Client: Which surface does this 75-residue minibinder cover on its target, a MtnX-like HAD-IB family phosphatase from Eubacteriales?

Target sequence: MAVALKKLDGLDNMVIVSDFDGTITDIDTNDLIYFDFGGEESRKVEKLIIQGKMGVKEGALNHFQRIHLTEERFINHIFQHARIDEGFKEFCRVVKEKGIPFVVVSGGYINTIKAFFKKEGIDDSNIEIYANRLNFTGCRIEIDFIDEDDECETGLGPCGNCKLKRLRELGRKYRNIIFIGDGVTDRCAVGEADVVFAKGALKEYCTLQGIPYIEFSSFHDILDYLLQKL

Starting binder: MTPEARAFLDEKERQIQAAADDGSLTDEELVDALTDLLLDLYESQRDAGVGPSEVRARLIAMIYILLDEIRARAQ

This is the structural model for those sequences.
């Protein structure tokens, strides 16, 4: 399955782009919150999203109409149940040392991303992050979406941070894109990347659709790939 | 997951596959059936403290392939 993938010649003029939830973390931290605090009504909303009957952006707004948590409780619950990938910290250290551009593009929330980076002692000064934001007023949660328009080229509805749009923007700046993902929202991005690392549902989707990818288990695998290109 | 919960999920998957094979469900009905199975699996795994699995990943992929096909026909 490696025949269709672009062979990179060194690391010049490239960017590494990664999803966060389920990719850098072991589980989707948004689903964790919605299912643990949103009750039967949030289950119904997630069902509609999966069925293609409601957009991800609309669903997130619906969930936070009923979910009330302080930021501390929100983050602590995530830390109790989700873990960062075992190879990710070393990956970040090496890409920073080598001057390799690294971008996180997430349909989730910068609050969670920043909290994990702080908890794990990851210097993120060189990491560009595109994510939505949660604004906490006591227990009330409001969402600040990074994308203002509601256009969705793939037709399954707006998600608040279009990965297809972000990769196209990065493709105008960098010659080569490595994309790292795990979920079905990542399927929108795979056509815009020169090298795709996939696990989880993205891997299954790519296999079934005949889309070339490199399977990975941890960021150690991705780091091994990069070091072979040096 | 208990053996009883696993047997239940295996039977549901078999029933959905049989209905898909004989054409008794539309693509939209298949999405609905697979979504119900996925959510039942998620709850069972969460209750048991088990993380994501390849079965869950496969169900999600199948659902979105069907959704993409449904969308393509509507254009």
């Amino acid at each position: 399955m490696a025949v269709a993938l672009k062979k990179l010649d060194g690391l010049d003029n490239m960017v590494i782009v990664s999803d966060f939830d389920g990719t850098i973390t072991d589980i989707d931290t948004n689903d964790l919150i919605y299912f643990d605090f949103g009750g039967e009504e949030s289950r119904k909303v997630e069902k509609l999203i999966i069925q293609g009957k409601m957009g991800v952006k609309e669903g997130a707004l619906n969930h936070f109409q009923r979910i009330h948590l302080t930021e501390e409780r929100f983050i602590n619950h995530i830390f109790q149940h989700a873990r960062i990938d075992e190879g990710f910290k070393e990956f970040c250290r090496v890409v920073k040392e080598k001057g390799i551009p690294f971008v996180v593009v997430s349909g989730g929330y910068i609050n969670t991303i920043k909290a994990f980076f702080k908890k794990e002692g990851i210097d993120d000064s060189n990491i560009e992050i595109y994510a939505n934001r949660l604004n906490f007023t006591g227990c009330r949660i409001e969402i600040d979406f990074i994308d203002e328009d509601d256009e969705c080229e793939t037709g399954l509805g707006p998600c608040g941070n279009c990965k297809l749009k972000r990769l196209r923007e990065l493709g105008r700046k960098y010659r080569n894109i490595i994309f790292i993902g795990d979920g079905v929202t990542d399927r929108c991005a795979v056509g815009e990347a020169d090298v795709v690392f996939a696990k989880g549902a993205l891997k299954e989707y790519c296999t079934l659709q005949g889309i070339p990818y490199i399977e990975f288990s941890s960021f150690h695998d991705i780091l091994d790939y990069l070091l072979q290109k040096l | 997951m208990t053996p009883e919960a696993r047997a239940f999920l295996d039977e549901k998957e078999r029933q959905i596959q049989a209905a898909a094979d004989d054409g008794s469900l539309t693509d939209e009905e298949l999405v609905d059936a697979l979504t119900d199975l996925l959510l039942d699996l998620y709850e069972s795994q969460r209750d048991a403290g088990v993380g994501p699995s390849e079965v869950r990943a496969r169900l999600i992929a199948m659902i979105y392939i069907l959704l993409d096909e449904i969308r393509a026909r509507a254009q």

Consultant: Its second helix lies against the target's Phe35, Arg43, Lys47, Ile50 and Gln51. Its third covers Val184, Arg187 and the stretch from Gly200 to Gln209. Every structure and effect on binding here is computed, not measured.

Client: Taking the best design so far as the template each time, what does A61K do to complex formation?

Consultant: It is predicted to be strongly disfavoured. The binder's Ala61, in helix 3, rests against target Glu204 and Tyr205, and the mutant has no reliable docked arrangement. Lysine could in principle pair with the glutamate, but probably lacks room. The template stays.

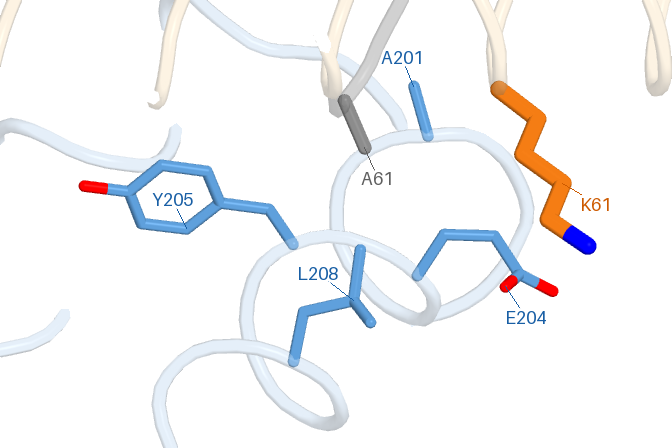
A61K overlaid on the template's pose near target Ala201, Glu204, Tyr205 and Leu208, with the old side chain gray, the new orange and target residues blue. Each close-up shows one of several predicted models, with close polar atoms joined by dashes; only those that persist from model to model count as bonds in the text.

Client: Is the T35A/Y42F/M62E mutant a poorer binder than the template?

Consultant: No, it is predicted to be better, and becomes the template. In helix 2, Thr35 touches target Ile50 and Gln51, whereas Ala35 meets Lys47 and Ile50. Phe42, lacking tyrosine's hydroxyl, still lies against target Phe35, and position 62 only grazes Leu208 either way. The binder's Asp32 switches its salt bridge from Lys53 to Lys47. No single replacement can take the credit.

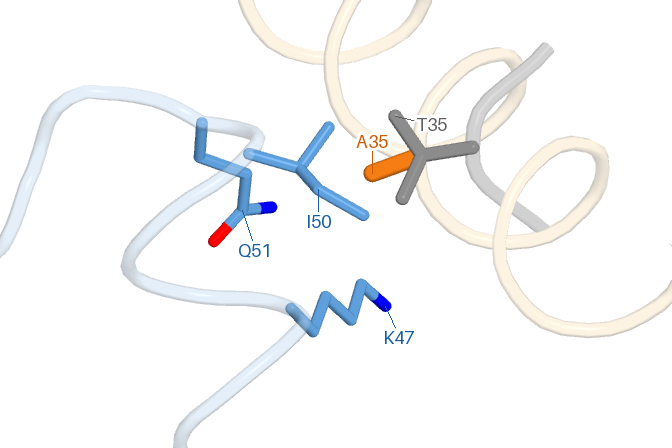
T35A with target Lys47, Ile50 and Gln51.

Client: What is the effect of D32N/L39F/A57M on binding?

Consultant: Negative, and strongly so in the prediction, with no dependable placement on the target. Asn32 lacks the charge that pairs Asp32 with target Lys47. Leu39 nestles among target Phe35, Arg43, Glu46, Lys47 and Ile50, while Ala57 sits against Gly200, so larger residues may crowd either spot.

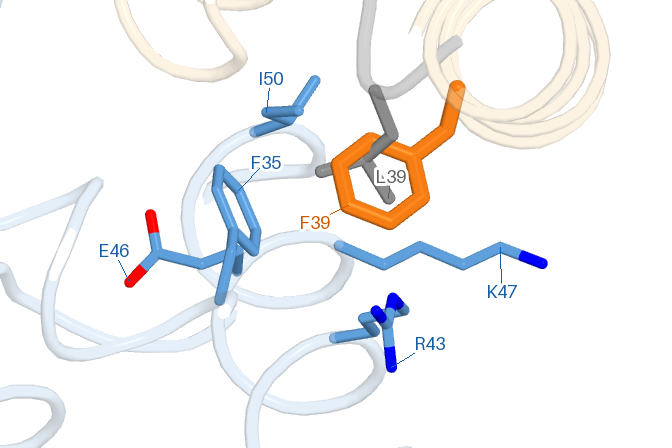
L39F amid target Phe35, Arg43, Glu46, Lys47 and Ile50.

Client: Is E54Q/E62D an improvement on the template?

Consultant: No, it is predicted to be roughly equal, so neither replacement is kept. In helix 3, Glu54 has no lasting contact, while Gln54 hydrogen-bonds to target Glu204. The binder's Arg58, however, loses its salt bridge to that glutamate, perhaps cancelling the gain. Asp62, like Glu62, only brushes Leu208.

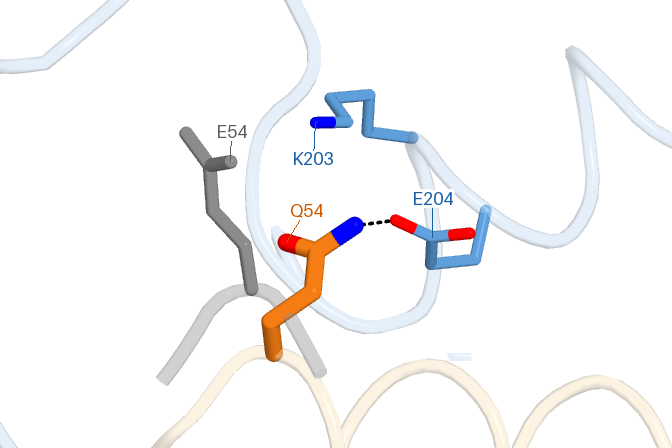
E54Q near target Lys203 and Glu204.

Client: Is binding impaired by F42Y/R46L?

Consultant: Yes, severely, according to the prediction, which gives no trustworthy complex. Phe42 and the loop residue Arg46 both touch target Phe35, and Arg46 forms a salt bridge with target Asp36 that leucine cannot make. Since the starting design accommodates Tyr42, losing arginine is the likelier cause.

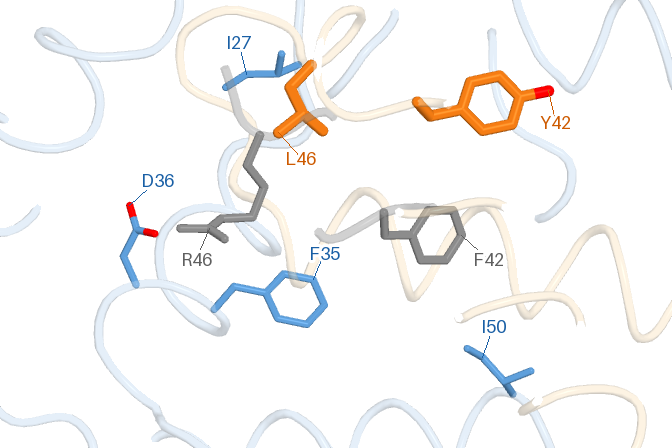
F42Y/R46L overlaid on the template's pose beside target Ile27, Phe35, Asp36 and Ile50.

Client: What does E43Q/G51D do to complex formation?

Consultant: It is predicted to be disfavoured. The binder's Glu43, in helix 2, lies against target Phe35 and forms a salt bridge with Arg43; neutral Gln43 hardly reaches that arginine. Binder Asp32 also loses its bridge to Lys47. The missing charge pairs may explain it, though Asp51, which like Gly51 makes no regular contact, could disturb the binder's loop.

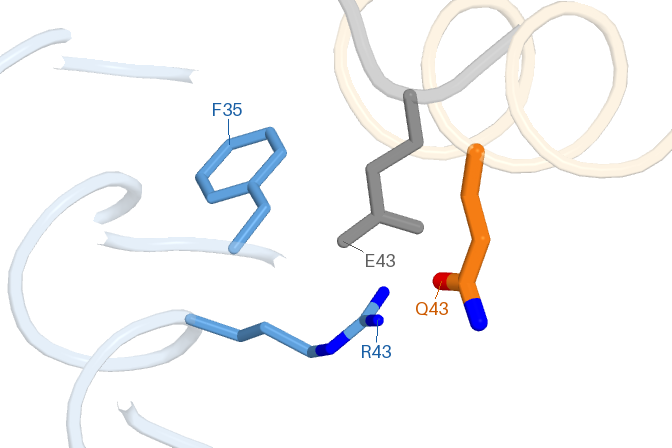
E43Q with target Phe35 and Arg43.

Client: Is the D32T/F42V/A48Q mutant a poorer binder?

Consultant: Yes, it is predicted to be far poorer, without a convincing docked position. Asp32 pairs with target Lys47 and hydrogen-bonds to Gln51, and threonine lacks its charge. Val42 offers target Phe35 less surface than an aromatic ring does. Ala48, in the loop, has no persistent contact to lose. The blame cannot be apportioned.

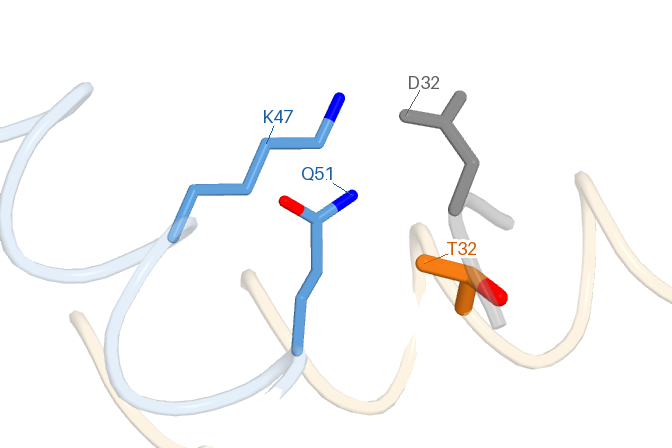
D32T overlaid on the template's pose near target Lys47 and Gln51.

Client: What is the effect of A57I?

Consultant: Negative, by a large predicted margin. Ala57 touches target Gly200, and Ile57 reaches Ala201 too. Over in helix 2, however, binder Asp32 and Ala35 both lose Lys47. A bulky residue so near the target's backbone may shift the whole binder.

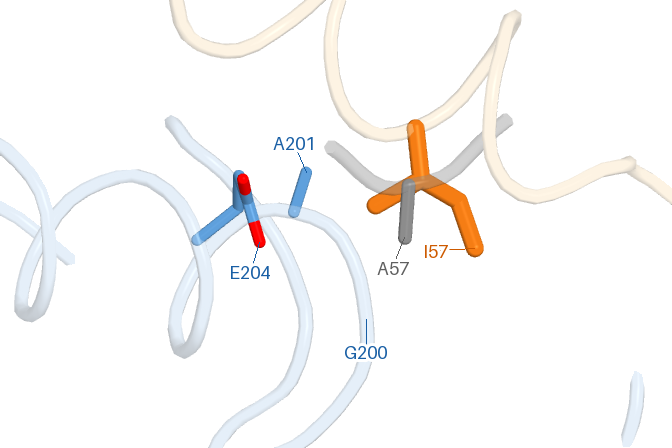
A57I beside target Gly200, Ala201 and Glu204.

Client: Is V31D/L38A an improvement?

Consultant: Yes, a predicted improvement, and the new template. In helix 2, Val31 merely rests on target Gln51, while Asp31 also hydrogen-bonds to it. Ala38 keeps Leu38's contact with Ile50. The binder's Gln45 and Arg46 now reach target Ile27, and Arg46 hydrogen-bonds to His81. A polar partner for glutamine and a closer fit could both contribute.

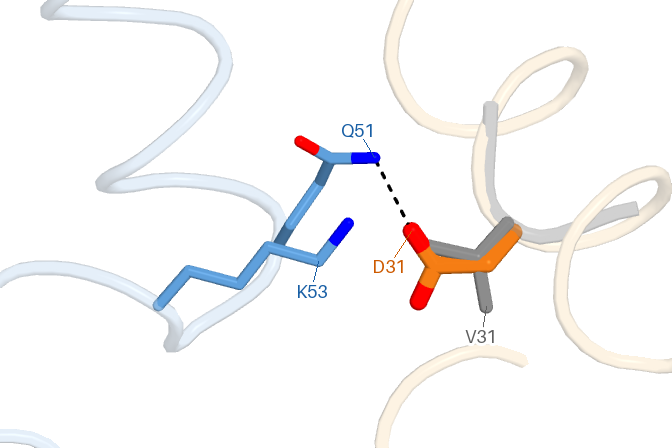
V31D near target Gln51 and Lys53.

Client: Is binding impaired by L39K/F42Y/A57V?

Consultant: Yes, it is predicted to be badly impaired, and no credible complex emerges. Leu39 and Phe42 both cover target Phe35 and Ile50, a nonpolar patch where lysine's charge, also near Arg43, seems unwelcome and tyrosine adds a hydroxyl. Val57 brings branching where alanine meets Gly200 and Ala201, echoing A57I.

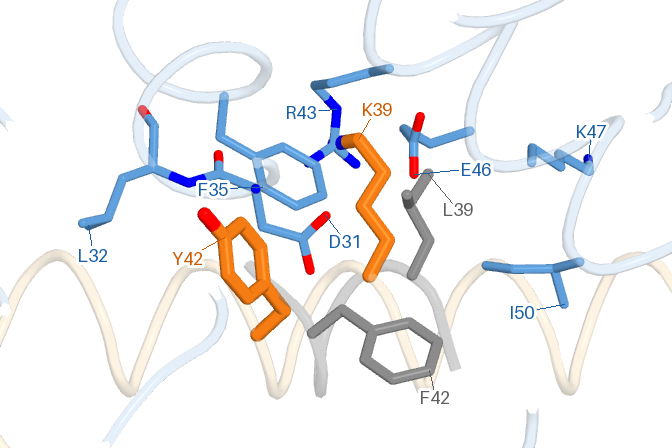
L39K/F42Y overlaid on the template's pose, with target residues including Phe35, Arg43, Lys47 and Ile50.

Client: What does D32L/F42P/R71K do to complex formation?

Consultant: It is predicted to be heavily disfavoured. Leu32 only skims target Lys47 and Gln51, losing aspartate's polar bonds. Pro42 gives up Phe35 and Ile50, and may distort helix 2. In helix 3, Lys71 keeps Arg71's contact with Leu156 but not its hydrogen bond to the Gln51 backbone. Any of these could matter.

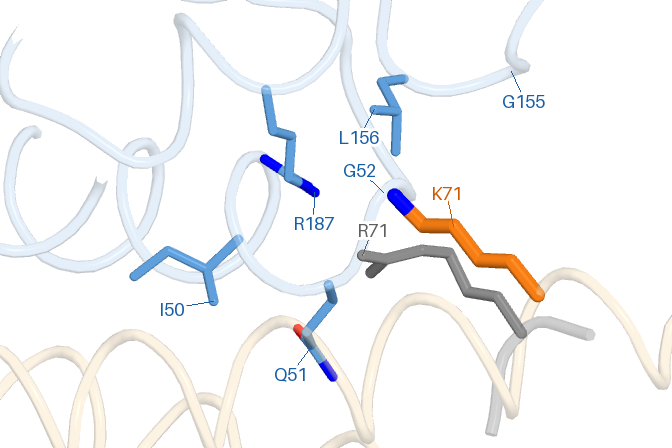
R71K with target residues including Gln51, Leu156 and Arg187.

Client: Is the L67V mutant a poorer binder?

Consultant: Yes, much poorer in the prediction. Leu67, in helix 3, lies against target Ile50; Val67 touches Gln51 instead, and binder Arg71 loses its hydrogen bond to that residue's backbone. Valine is shorter and less suited to helices, so it may both miss Ile50 and unsettle this region.

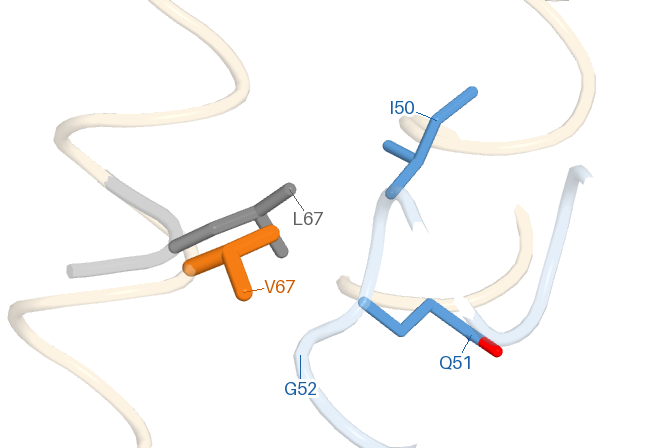
L67V beside target Ile50, Gln51 and Gly52.

Client: What is the effect of D68W?

Consultant: Neutral, as predicted, so the template keeps Asp68. That helix 3 residue forms a salt bridge with target Arg187, whereas tryptophan spreads over Leu156, Arg187 and Tyr205. Binder Ile60, Tyr64 and Arg71 lose some packing, so the new surface apparently just offsets the losses.

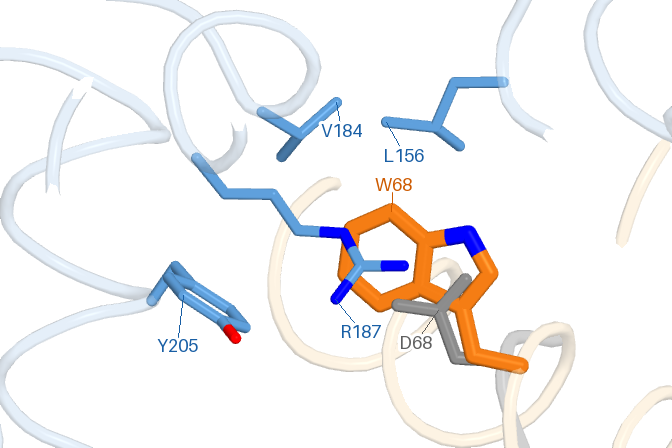
D68W among target Leu156, Val184, Arg187 and Tyr205.

Client: Is V55M an improvement?

Consultant: Yes, the prediction improves, and Met55 joins the template. Neither residue at this helix 3 position holds a contact with the target. Binder Arg46 loses Ile27, and Glu54 nears the like-charged target Glu215, so the contacts do not explain the gain. Methionine may simply suit the helix better.

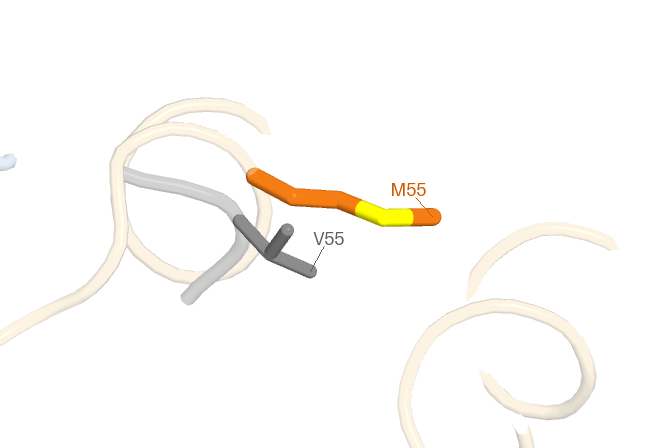
V55M, with no target residue close enough to draw.

Client: Is binding impaired by A48P?

Consultant: Not at all; it is predicted to be enhanced, and Pro48 is kept. Like alanine, it stays clear of the target. Binder Arg46 regains Ile27, while Ala57 loses Ala201. Proline might stiffen the loop and help position Arg46.

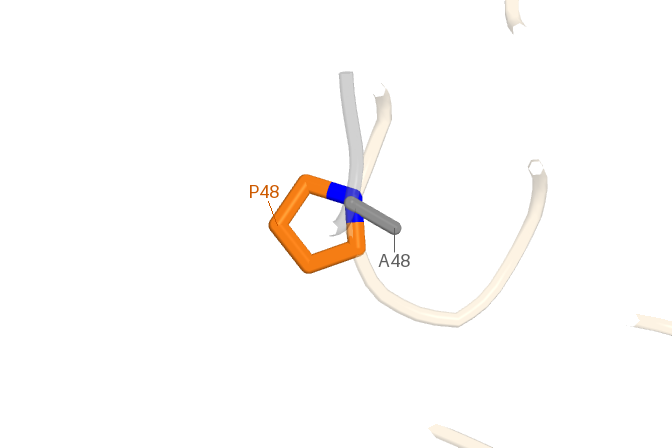
A48P, with no target residue near enough to show.

Client: Which design is best overall?

Consultant: The one carrying V31D/T35A/L38A/Y42F/A48P/V55M/M62E. It is predicted to bind far better than the start, with a confidently modelled interface.

Its sequence: MTPEARAFLDEKERQIQAAADDGSLTDEELDDALADLALDLFESQRDPGVGPSEMRARLIAEIYILLDEIRARAQ

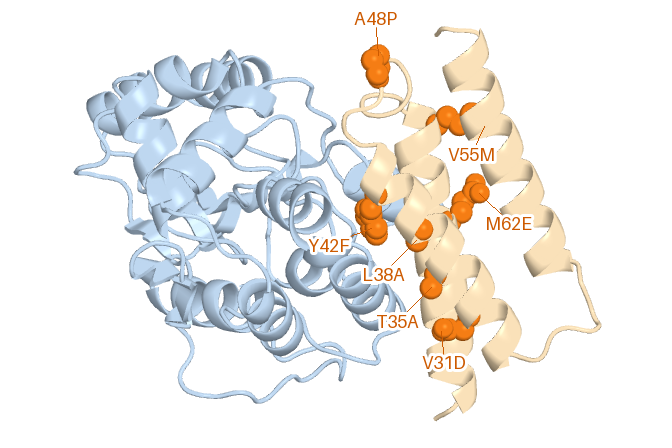
The whole final complex, target pale blue and binder pale orange, with side chains that differ from the start as orange spheres.

Client: What does this target want from a binder?

Consultant: The predictions favour nonpolar cover for target Phe35 and Ile50 from binder Leu39 and Phe42, with alanines at 35 and 38. Around these, binder Asp32 and Asp36 pair with target Lys47, Asp40 and Glu43 with Arg43, and Arg46 with Asp36, while Asp31 hydrogen-bonds to Gln51. The changes at these positions all come in combinations, so individual contributions remain uncertain.

In helix 3, the binder's Ile60, Tyr64 and Ile65 cover target Val184, Ala201, Tyr205 and Leu208, and Arg71 bonds to the backbone at Ile50 and Gln51. Position 68 accepts aspartate or tryptophan against Arg187. Away from the interface, Pro48 and Met55 are favoured.

The clearest things to avoid, on these predictions, are enlarging Ala57 or Ala61 and shortening Leu67 to valine. Removing the charge at binder positions 32, 43 or 46 also looks risky.